Nanobody recognition of an Algoriphagus HEAT repeat protein

Target, a HEAT repeat domain-containing protein from Algoriphagus: MAKSNSNTAAQDFDAQELLAFLRQDELDYPAGAKKFGKTSLPFLAELVQGSNENLSIKAAYLVGYIDDEAGNDILQMAAEKGSAPVRIAAAFGAQKRSAKAAESILSKSLDDTDPSVIKFALRSASAMKLEKTFRTKIDKLSKTFHNDEIKADALNVIKKMK

Starting nanobody, numbered sequentially rather than by an antibody scheme: QVQLVESGGGLVQAGDSLRLSCAASGLTSSDYIMGWFRQAPGREREFVASIFWDDGSTYGTDSVKGRFAISRDNAKNTMYLQMNSLKPEDTAVYYCAAKEGDNPPFQFPYWGQGTQVTVSS

Here is the predicted structure of the unmutated complex.
Amino acid sequence: MAKSNSNTAAQDFDAQELLAFLRQDELDYPAGAKKFGKTSLPFLAELVQGSNENLSIKAAYLVGYIDDEAGNDILQMAAEKGSAPVRIAAAFGAQKRSAKAAESILSKSLDDTDPSVIKFALRSASAMKLEKTFRTKIDKLSKTFHNDEIKADALNVIKKMK
Amino acid sequence: QVQLVESGGGLVQAGDSLRLSCAASGLTSSDYIMGWFRQAPGREREFVASIFWDDGSTYGTDSVKGRFAISRDNAKNTMYLQMNSLKPEDTAVYYCAAKEGDNPPFQFPYWGQGTQVTVSS
Repeated sequence: MAKSNSNTAAQDFDAQELLAFLRQDELDYPAGAKKFGKTSLPFLAELVQGSNENLSIKAAYLVGYIDDEAGNDILQMAAEKGSAPVRIAAAFGAQKRSAKAAESILSKSLDDTDPSVIKFALRSASAMKLEKTFRTKIDKLSKTFHNDEIKADALNVIKKMK
Repeated sequence: QVQLVESGGGLVQAGDSLRLSCAASGLTSSDYIMGWFRQAPGREREFVASIFWDDGSTYGTDSVKGRFAISRDNAKNTMYLQMNSLKPEDTAVYYCAAKEGDNPPFQFPYWGQGTQVTVSS
């Protein structure tokens, strides 16, 4: 199978055009997801794991908007192995997925040590109405996490469950 | 007609402290995020720090970790950036930015005009 170098058919994505999109200061992620689609996911997965931090972060956000199950695996990997900003993108992107995929991704994000990752994981869990699903993890955060602001955030989520 | 107005910039010596302010108006939602960015001459604009307005939680870049602190005053709709142990490399125009809920954390549609910070050696 030939490597993509912008001579692909209309069903494939243009790698140079995708990189140009990702290098913009302001990205229209829904439009990018529609334009590049699921065929870009293998390339985006490589960027998420790559050495260019700016591209890794933006690629992880774009994966969140692409409606395909392969995107779920990429966000799972980002939540587990990414830098803190990439892990934040995975936690945020979870709210764009199915409830089942979001549950899997956020299970890892809620066990993170970085307060910002936890912050976005809690926000995504609330957006997806998964608070009760994560009751045990959120209760643990409210009592034992090292950051007082996160403990307060978690406690507020618990209070809203009633 | 969101408006963000920065102030507090100026010329200081290395090692000095400076506090920037950003007064916000026109934001009616309680779930917005505000942030600071900076841009040195000939360089790309760089994210510095952000704050969630609803609960005051913050996120900041590693490059200023331990030296800069972001905070807010809800009553005045004002965000602050406390900059300590300033270095010549902190010289830049500092921009206030704001965003609402669904945008990714580092993409802000509303911007101020900037305030110049110059740190001499």

All structures and effects on binding described here were computed, not measured.

1. The changes G56->Q in CDR2 and F108->L in CDR3 were predicted to impair binding. G56 had made no stable contact, and F108 had only grazed target E26. The variant had no reliable pose, so contacts could not explain the loss, and the starting design remained the current lead.

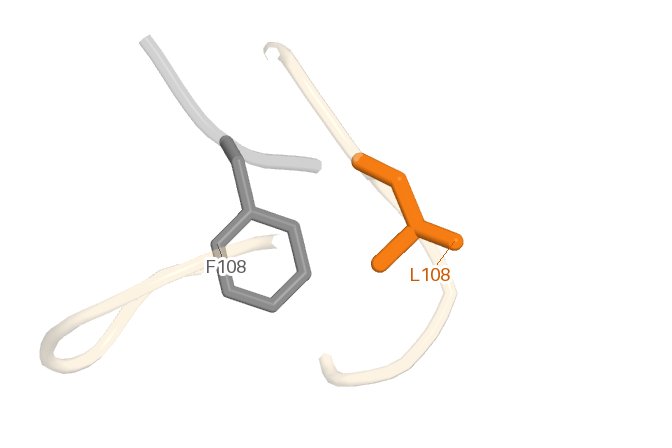
F108->L, with no target residue near enough to draw; close-ups show old side chains in gray, new ones in orange and target residues in blue. Throughout, dashed lines are the polar contacts of just the one model drawn; only those that persist from model to model count as bonds in the text.

2. With P105->S and F108->W, both in CDR3, predicted affinity was lower. P105 had rested against target Y61 and F120, aromatic partners well suited to a proline ring. Serine may have sacrificed that fit and some loop rigidity, but the pose was uncertain and the bulky tryptophan could also have contributed.

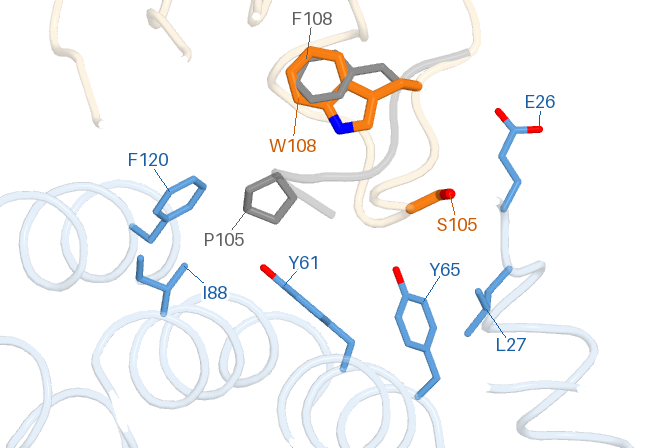
P105->S and F108->W laid onto the earlier pose, with target E26, L27, Y61, Y65, I88 and F120.

3. A design carrying Y59->N in CDR2 and F106->L in CDR3 was expected to be a weaker binder. Y59 had lain against target S116, while F106 had brushed target Y61. Both changes removed an aromatic ring, but without a dependable pose neither could be singled out.

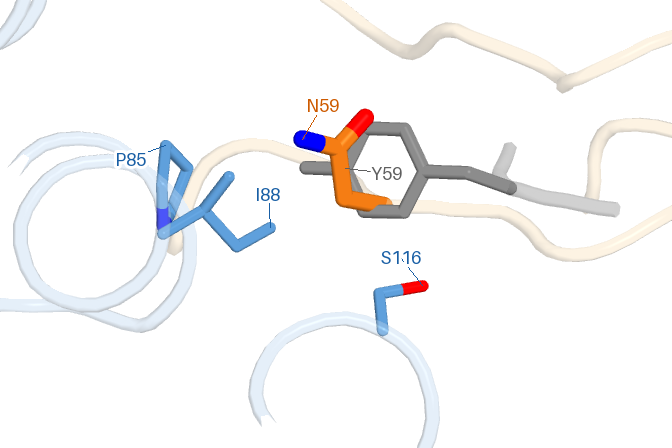
Y59->N, with target P85, I88 and S116.

4. The single change S57->I in CDR2 was predicted to improve binding greatly. Serine had hydrogen-bonded to target K119, whereas isoleucine nestled among target P115, S116, K119, E149 and I150. Burying a branched hydrocarbon against proline, isoleucine and the stems of charged side chains probably outweighed the lost bond. The pose shifted, bringing framework R45, E46 and F47 against target D25, N54 and P85, respectively. Binder D54 lost its salt bridge to target R123, and binder P104 left target Y29. This design became the current lead.

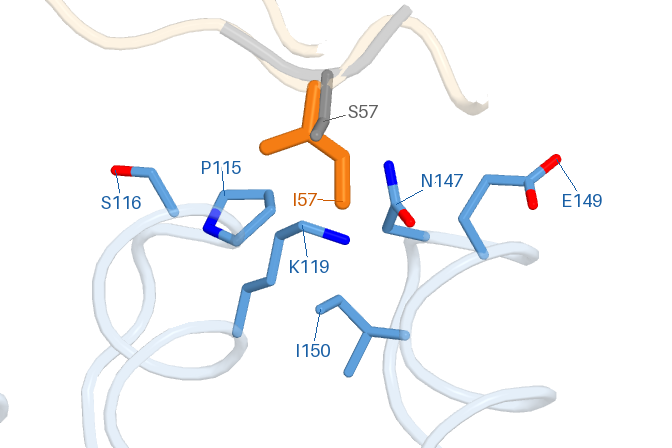
S57->I, with the old binder laid onto the new pose, beside target P115, S116, K119, E149 and I150.

5. Combining I57->S with Y59->I in CDR2 gave a design predicted to bind much more weakly than the current lead. Serine kept only a light touch on target S116. Isoleucine at 59 retained tyrosine's contacts with target I88 and S116 and reached A84 and P85, but lost F120. New salt bridges from binder D54 to target K119 and R123 apparently could not make up for the lost packing.

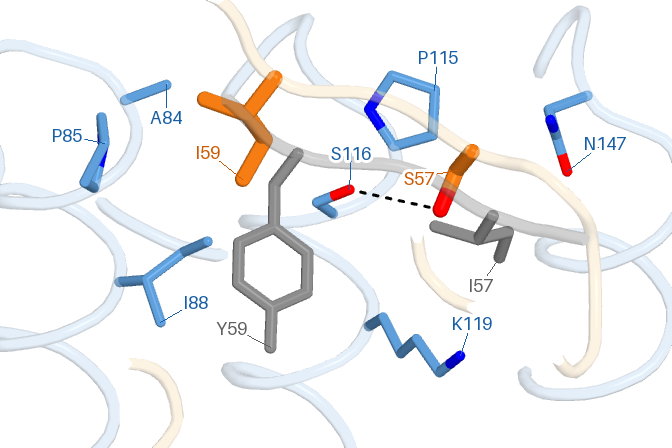
I57->S and Y59->I, with target A84, P85, I88, P115, S116 and K119.

6. Predicted affinity was far lower after I57->D in CDR2 and F106->N in CDR3. In the current lead, F106 sat against the target's I57, P85 and I88, so both changes put polar groups into largely nonpolar contacts. The aspartate may also have been repelled by target E149, although no trustworthy pose emerged to support this.

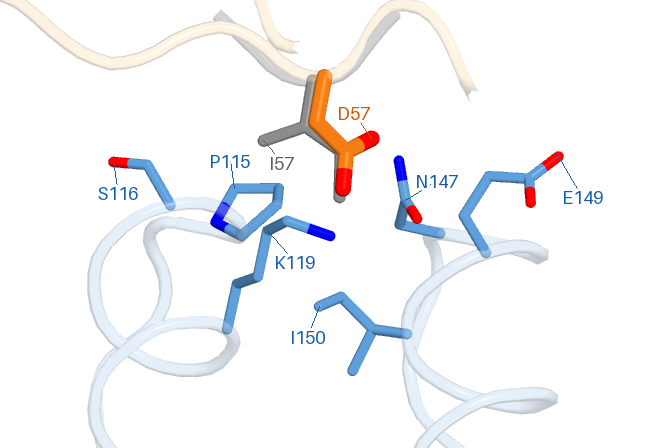
I57->D laid onto the earlier pose, with target P115, S116, K119, E149 and I150.

7. The CDR3 changes D102->E and P104->R left predicted binding about the same. D102 had scarcely reached target R123, whereas the longer glutamate formed salt bridges with both K119 and R123. Arginine gave up proline's contact with target Y61 and only skimmed F92. The pose moved, and binder I57 lost contact with target K119. Gains and losses may have cancelled, and neither change was kept.

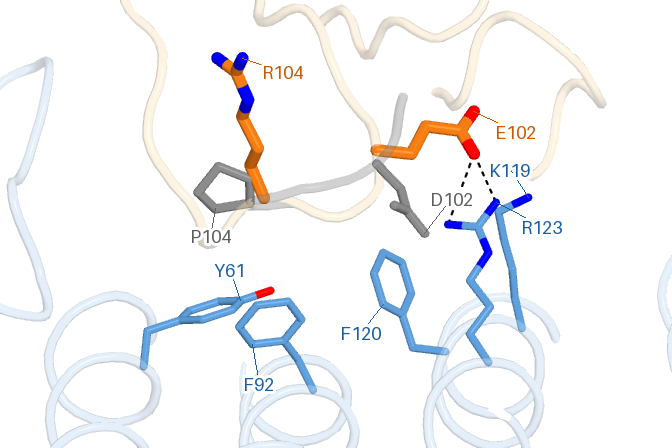
D102->E and P104->R, with target Y61, F92, K119, F120 and R123.

8. With Y59->D in CDR2 and D102->I in CDR3, the nanobody was expected to be a much weaker binder. Y59 had covered target I88, S116 and F120, a mostly nonpolar surface ill suited to a carboxylate. Isoleucine at 102 also removed a negative charge near target R123. Either could have mattered, and the variant could not be placed reliably.

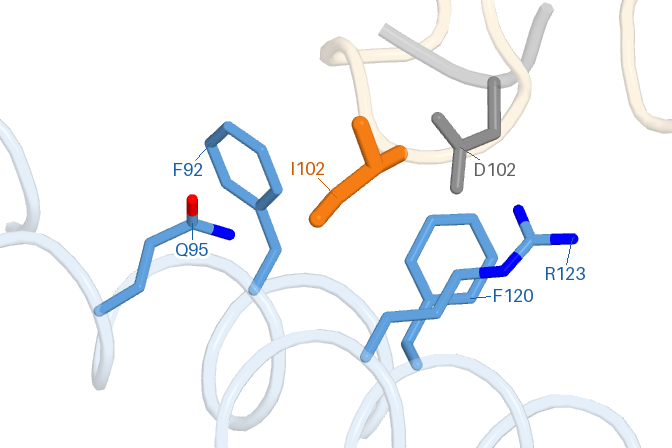
D102->I, with target F92, Q95, F120 and R123.

9. P104->V in CDR3 made little difference to predicted affinity. Valine preserved proline's contact with target Y61 and added F92, while binder F106 lost contact with target I88. A compact nonpolar side chain seemed able to stand in for the ring, but proline was retained.

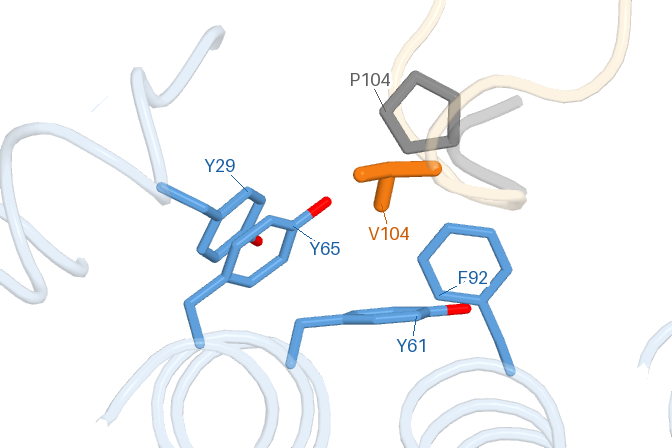
P104->V, with target Y29, Y61, Y65 and F92.

10. Together, S30->N in CDR1 and T58->S in CDR2 were predicted to improve binding. Position 30 made no lasting contact before or after, and serine at 58 grazed target D114 and S116 just as threonine had. Binder F106 lost contact with target I88. The contacts did not explain the gain, but both changes passed into the current lead.

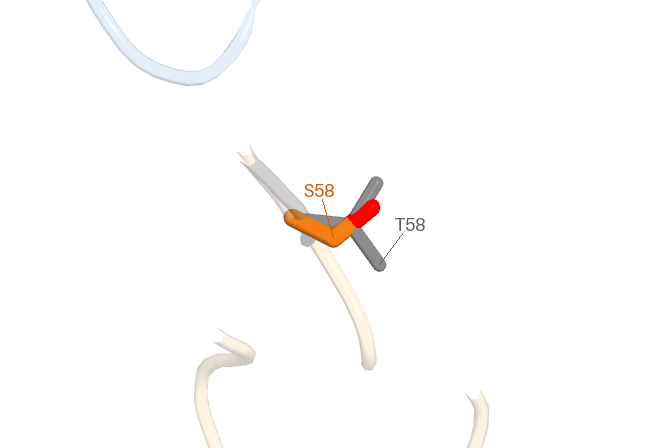
T58->S, with no target residue near enough to draw.

11. Predicted affinity was essentially unchanged by D31->F in CDR1 and D54->N in CDR2. The aspartates had lightly touched target R123 and K119, respectively, and neither replacement made a steady contact. Elsewhere, binder P105 gained target Y29 and Y65, while binder Y59 traded target F120 for P85. The two charges appeared dispensable, and the current lead stood.

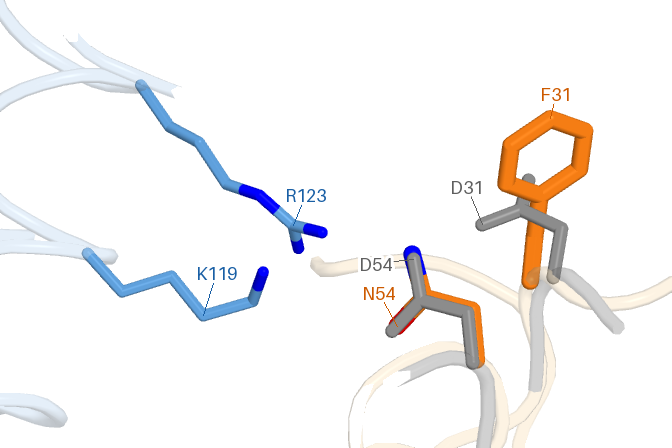
D54->N and D31->F, with target K119 and R123.

12. Pairing D31->F with D54->T likewise had no clear effect on predicted binding. Neither new side chain engaged the target. Binder F106 gained target K58, while framework R45 and E46 lost target D25 and N54. Threonine seemed as tolerable as asparagine at this marginal position, and the changes were not adopted.

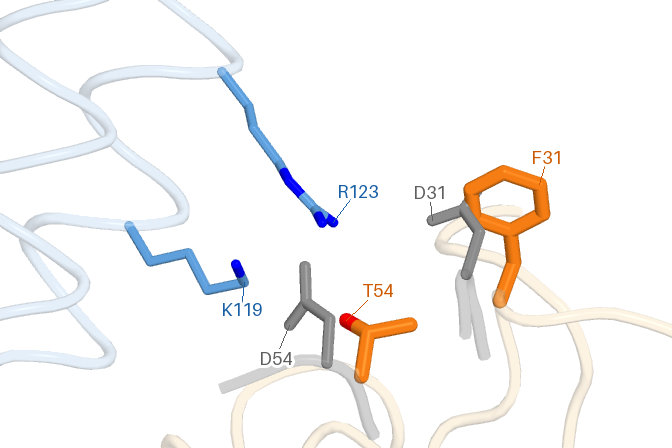
D54->T and D31->F, with target K119 and R123.

13. A design with N103->G and F108->Y in CDR3 was predicted to bind more tightly. N103 had made no stable contact, whereas glycine just reached target F92. Tyrosine brushed target E26 as phenylalanine had, and framework R45 gained a salt bridge to that glutamate. Glycine may have let the loop settle closer, or the added hydroxyl may have suited the polar surroundings, but the changes were not tested separately. Both entered the current lead.

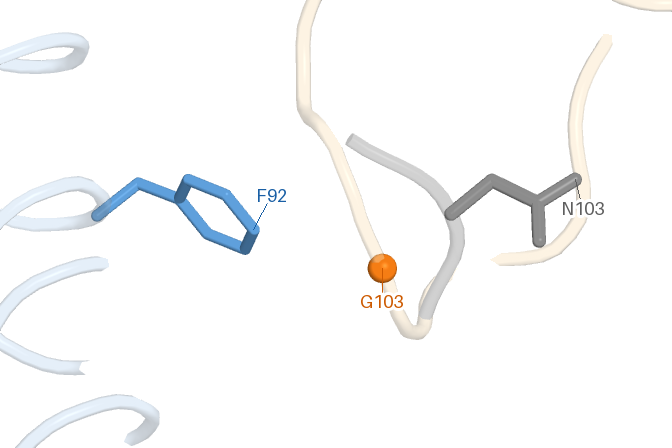
N103->G, with target F92.

14. S58->Q in CDR2 was predicted to impair binding severely. Serine had only a slight contact with target S116, yet glutamine left the nanobody without a credible pose. Since threonine had also been accommodated, the longer side chain may have lacked room between the interface residues I57 and Y59 of the binder and the target surface. Serine stayed.

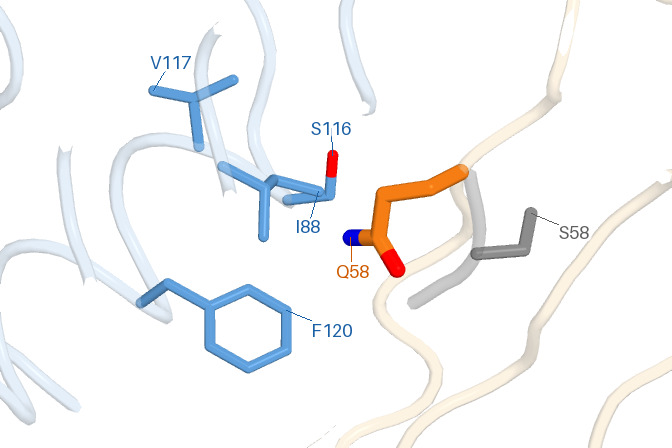
S58->Q laid onto the earlier pose, with target I88, S116, V117 and F120.

15. Alone, the CDR2 reversion I57->S gave a much lower predicted affinity. Isoleucine's packing against target P115, S116, K119, E149 and I150 dwindled to glancing contacts with S116 and K119. A new backbone hydrogen bond between binder S58 and target S116 did not compensate. Mirroring design 4, this pointed to nonpolar bulk as the advantage at position 57.

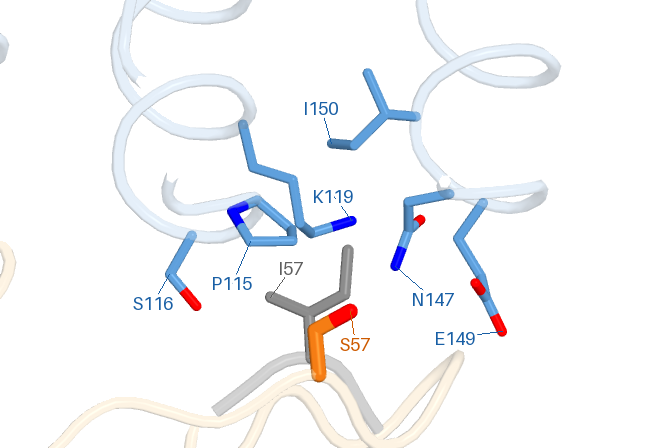
I57->S, with target P115, S116, K119, E149 and I150.

The best was design 13, which carried S30->N, S57->I, T58->S, N103->G and F108->Y. It had a confidently modelled interface and was predicted to bind far more tightly than the starting nanobody.

Final sequence: QVQLVESGGGLVQAGDSLRLSCAASGLTSNDYIMGWFRQAPGREREFVASIFWDDGISYGTDSVKGRFAISRDNAKNTMYLQMNSLKPEDTAVYYCAAKEGDGPPFQYPYWGQGTQVTVSS

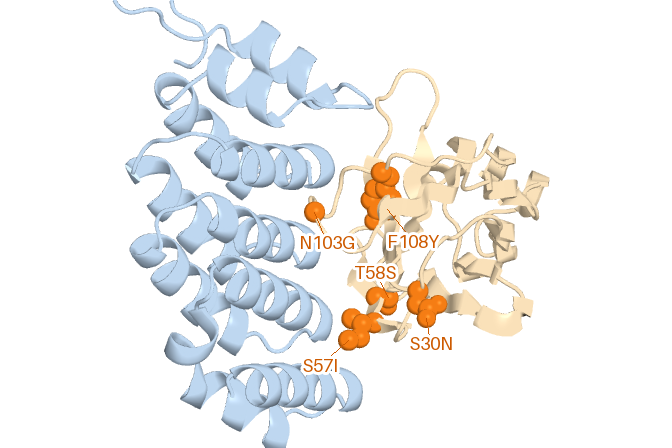
The final complex, with the target in pale blue, the binder in pale orange and side chains that differ from the start as orange spheres.

Above all, the predictions favored isoleucine at binder position 57, filling the patch around target P115, K119 and I150, with a small residue beside it at 58. They also favored keeping the ring-bearing binder residues: F52 against target K119, F120 and R123, Y59 against I88 and F120, P105 against Y61, I88, F92 and F120, and F106 against the target's I57, P85 and I88. The evidence for these was less direct, since F52 was never varied and the others were changed only in pairs. Glycine at 103 and tyrosine at 108 were favored together, as were asparagine at 30 and serine at 58, while 104 accepted proline or valine.

Salt bridges from binder D31, R45 and D55 to target R123, E26 and K119, respectively, completed the final model, but designs that added bridges at the expense of packing brought no predicted gain. The predictions argued against serine at 57 and glutamine at 58 and, less conclusively, against aspartate at 57 or small polar replacements at 59, 105 and 106.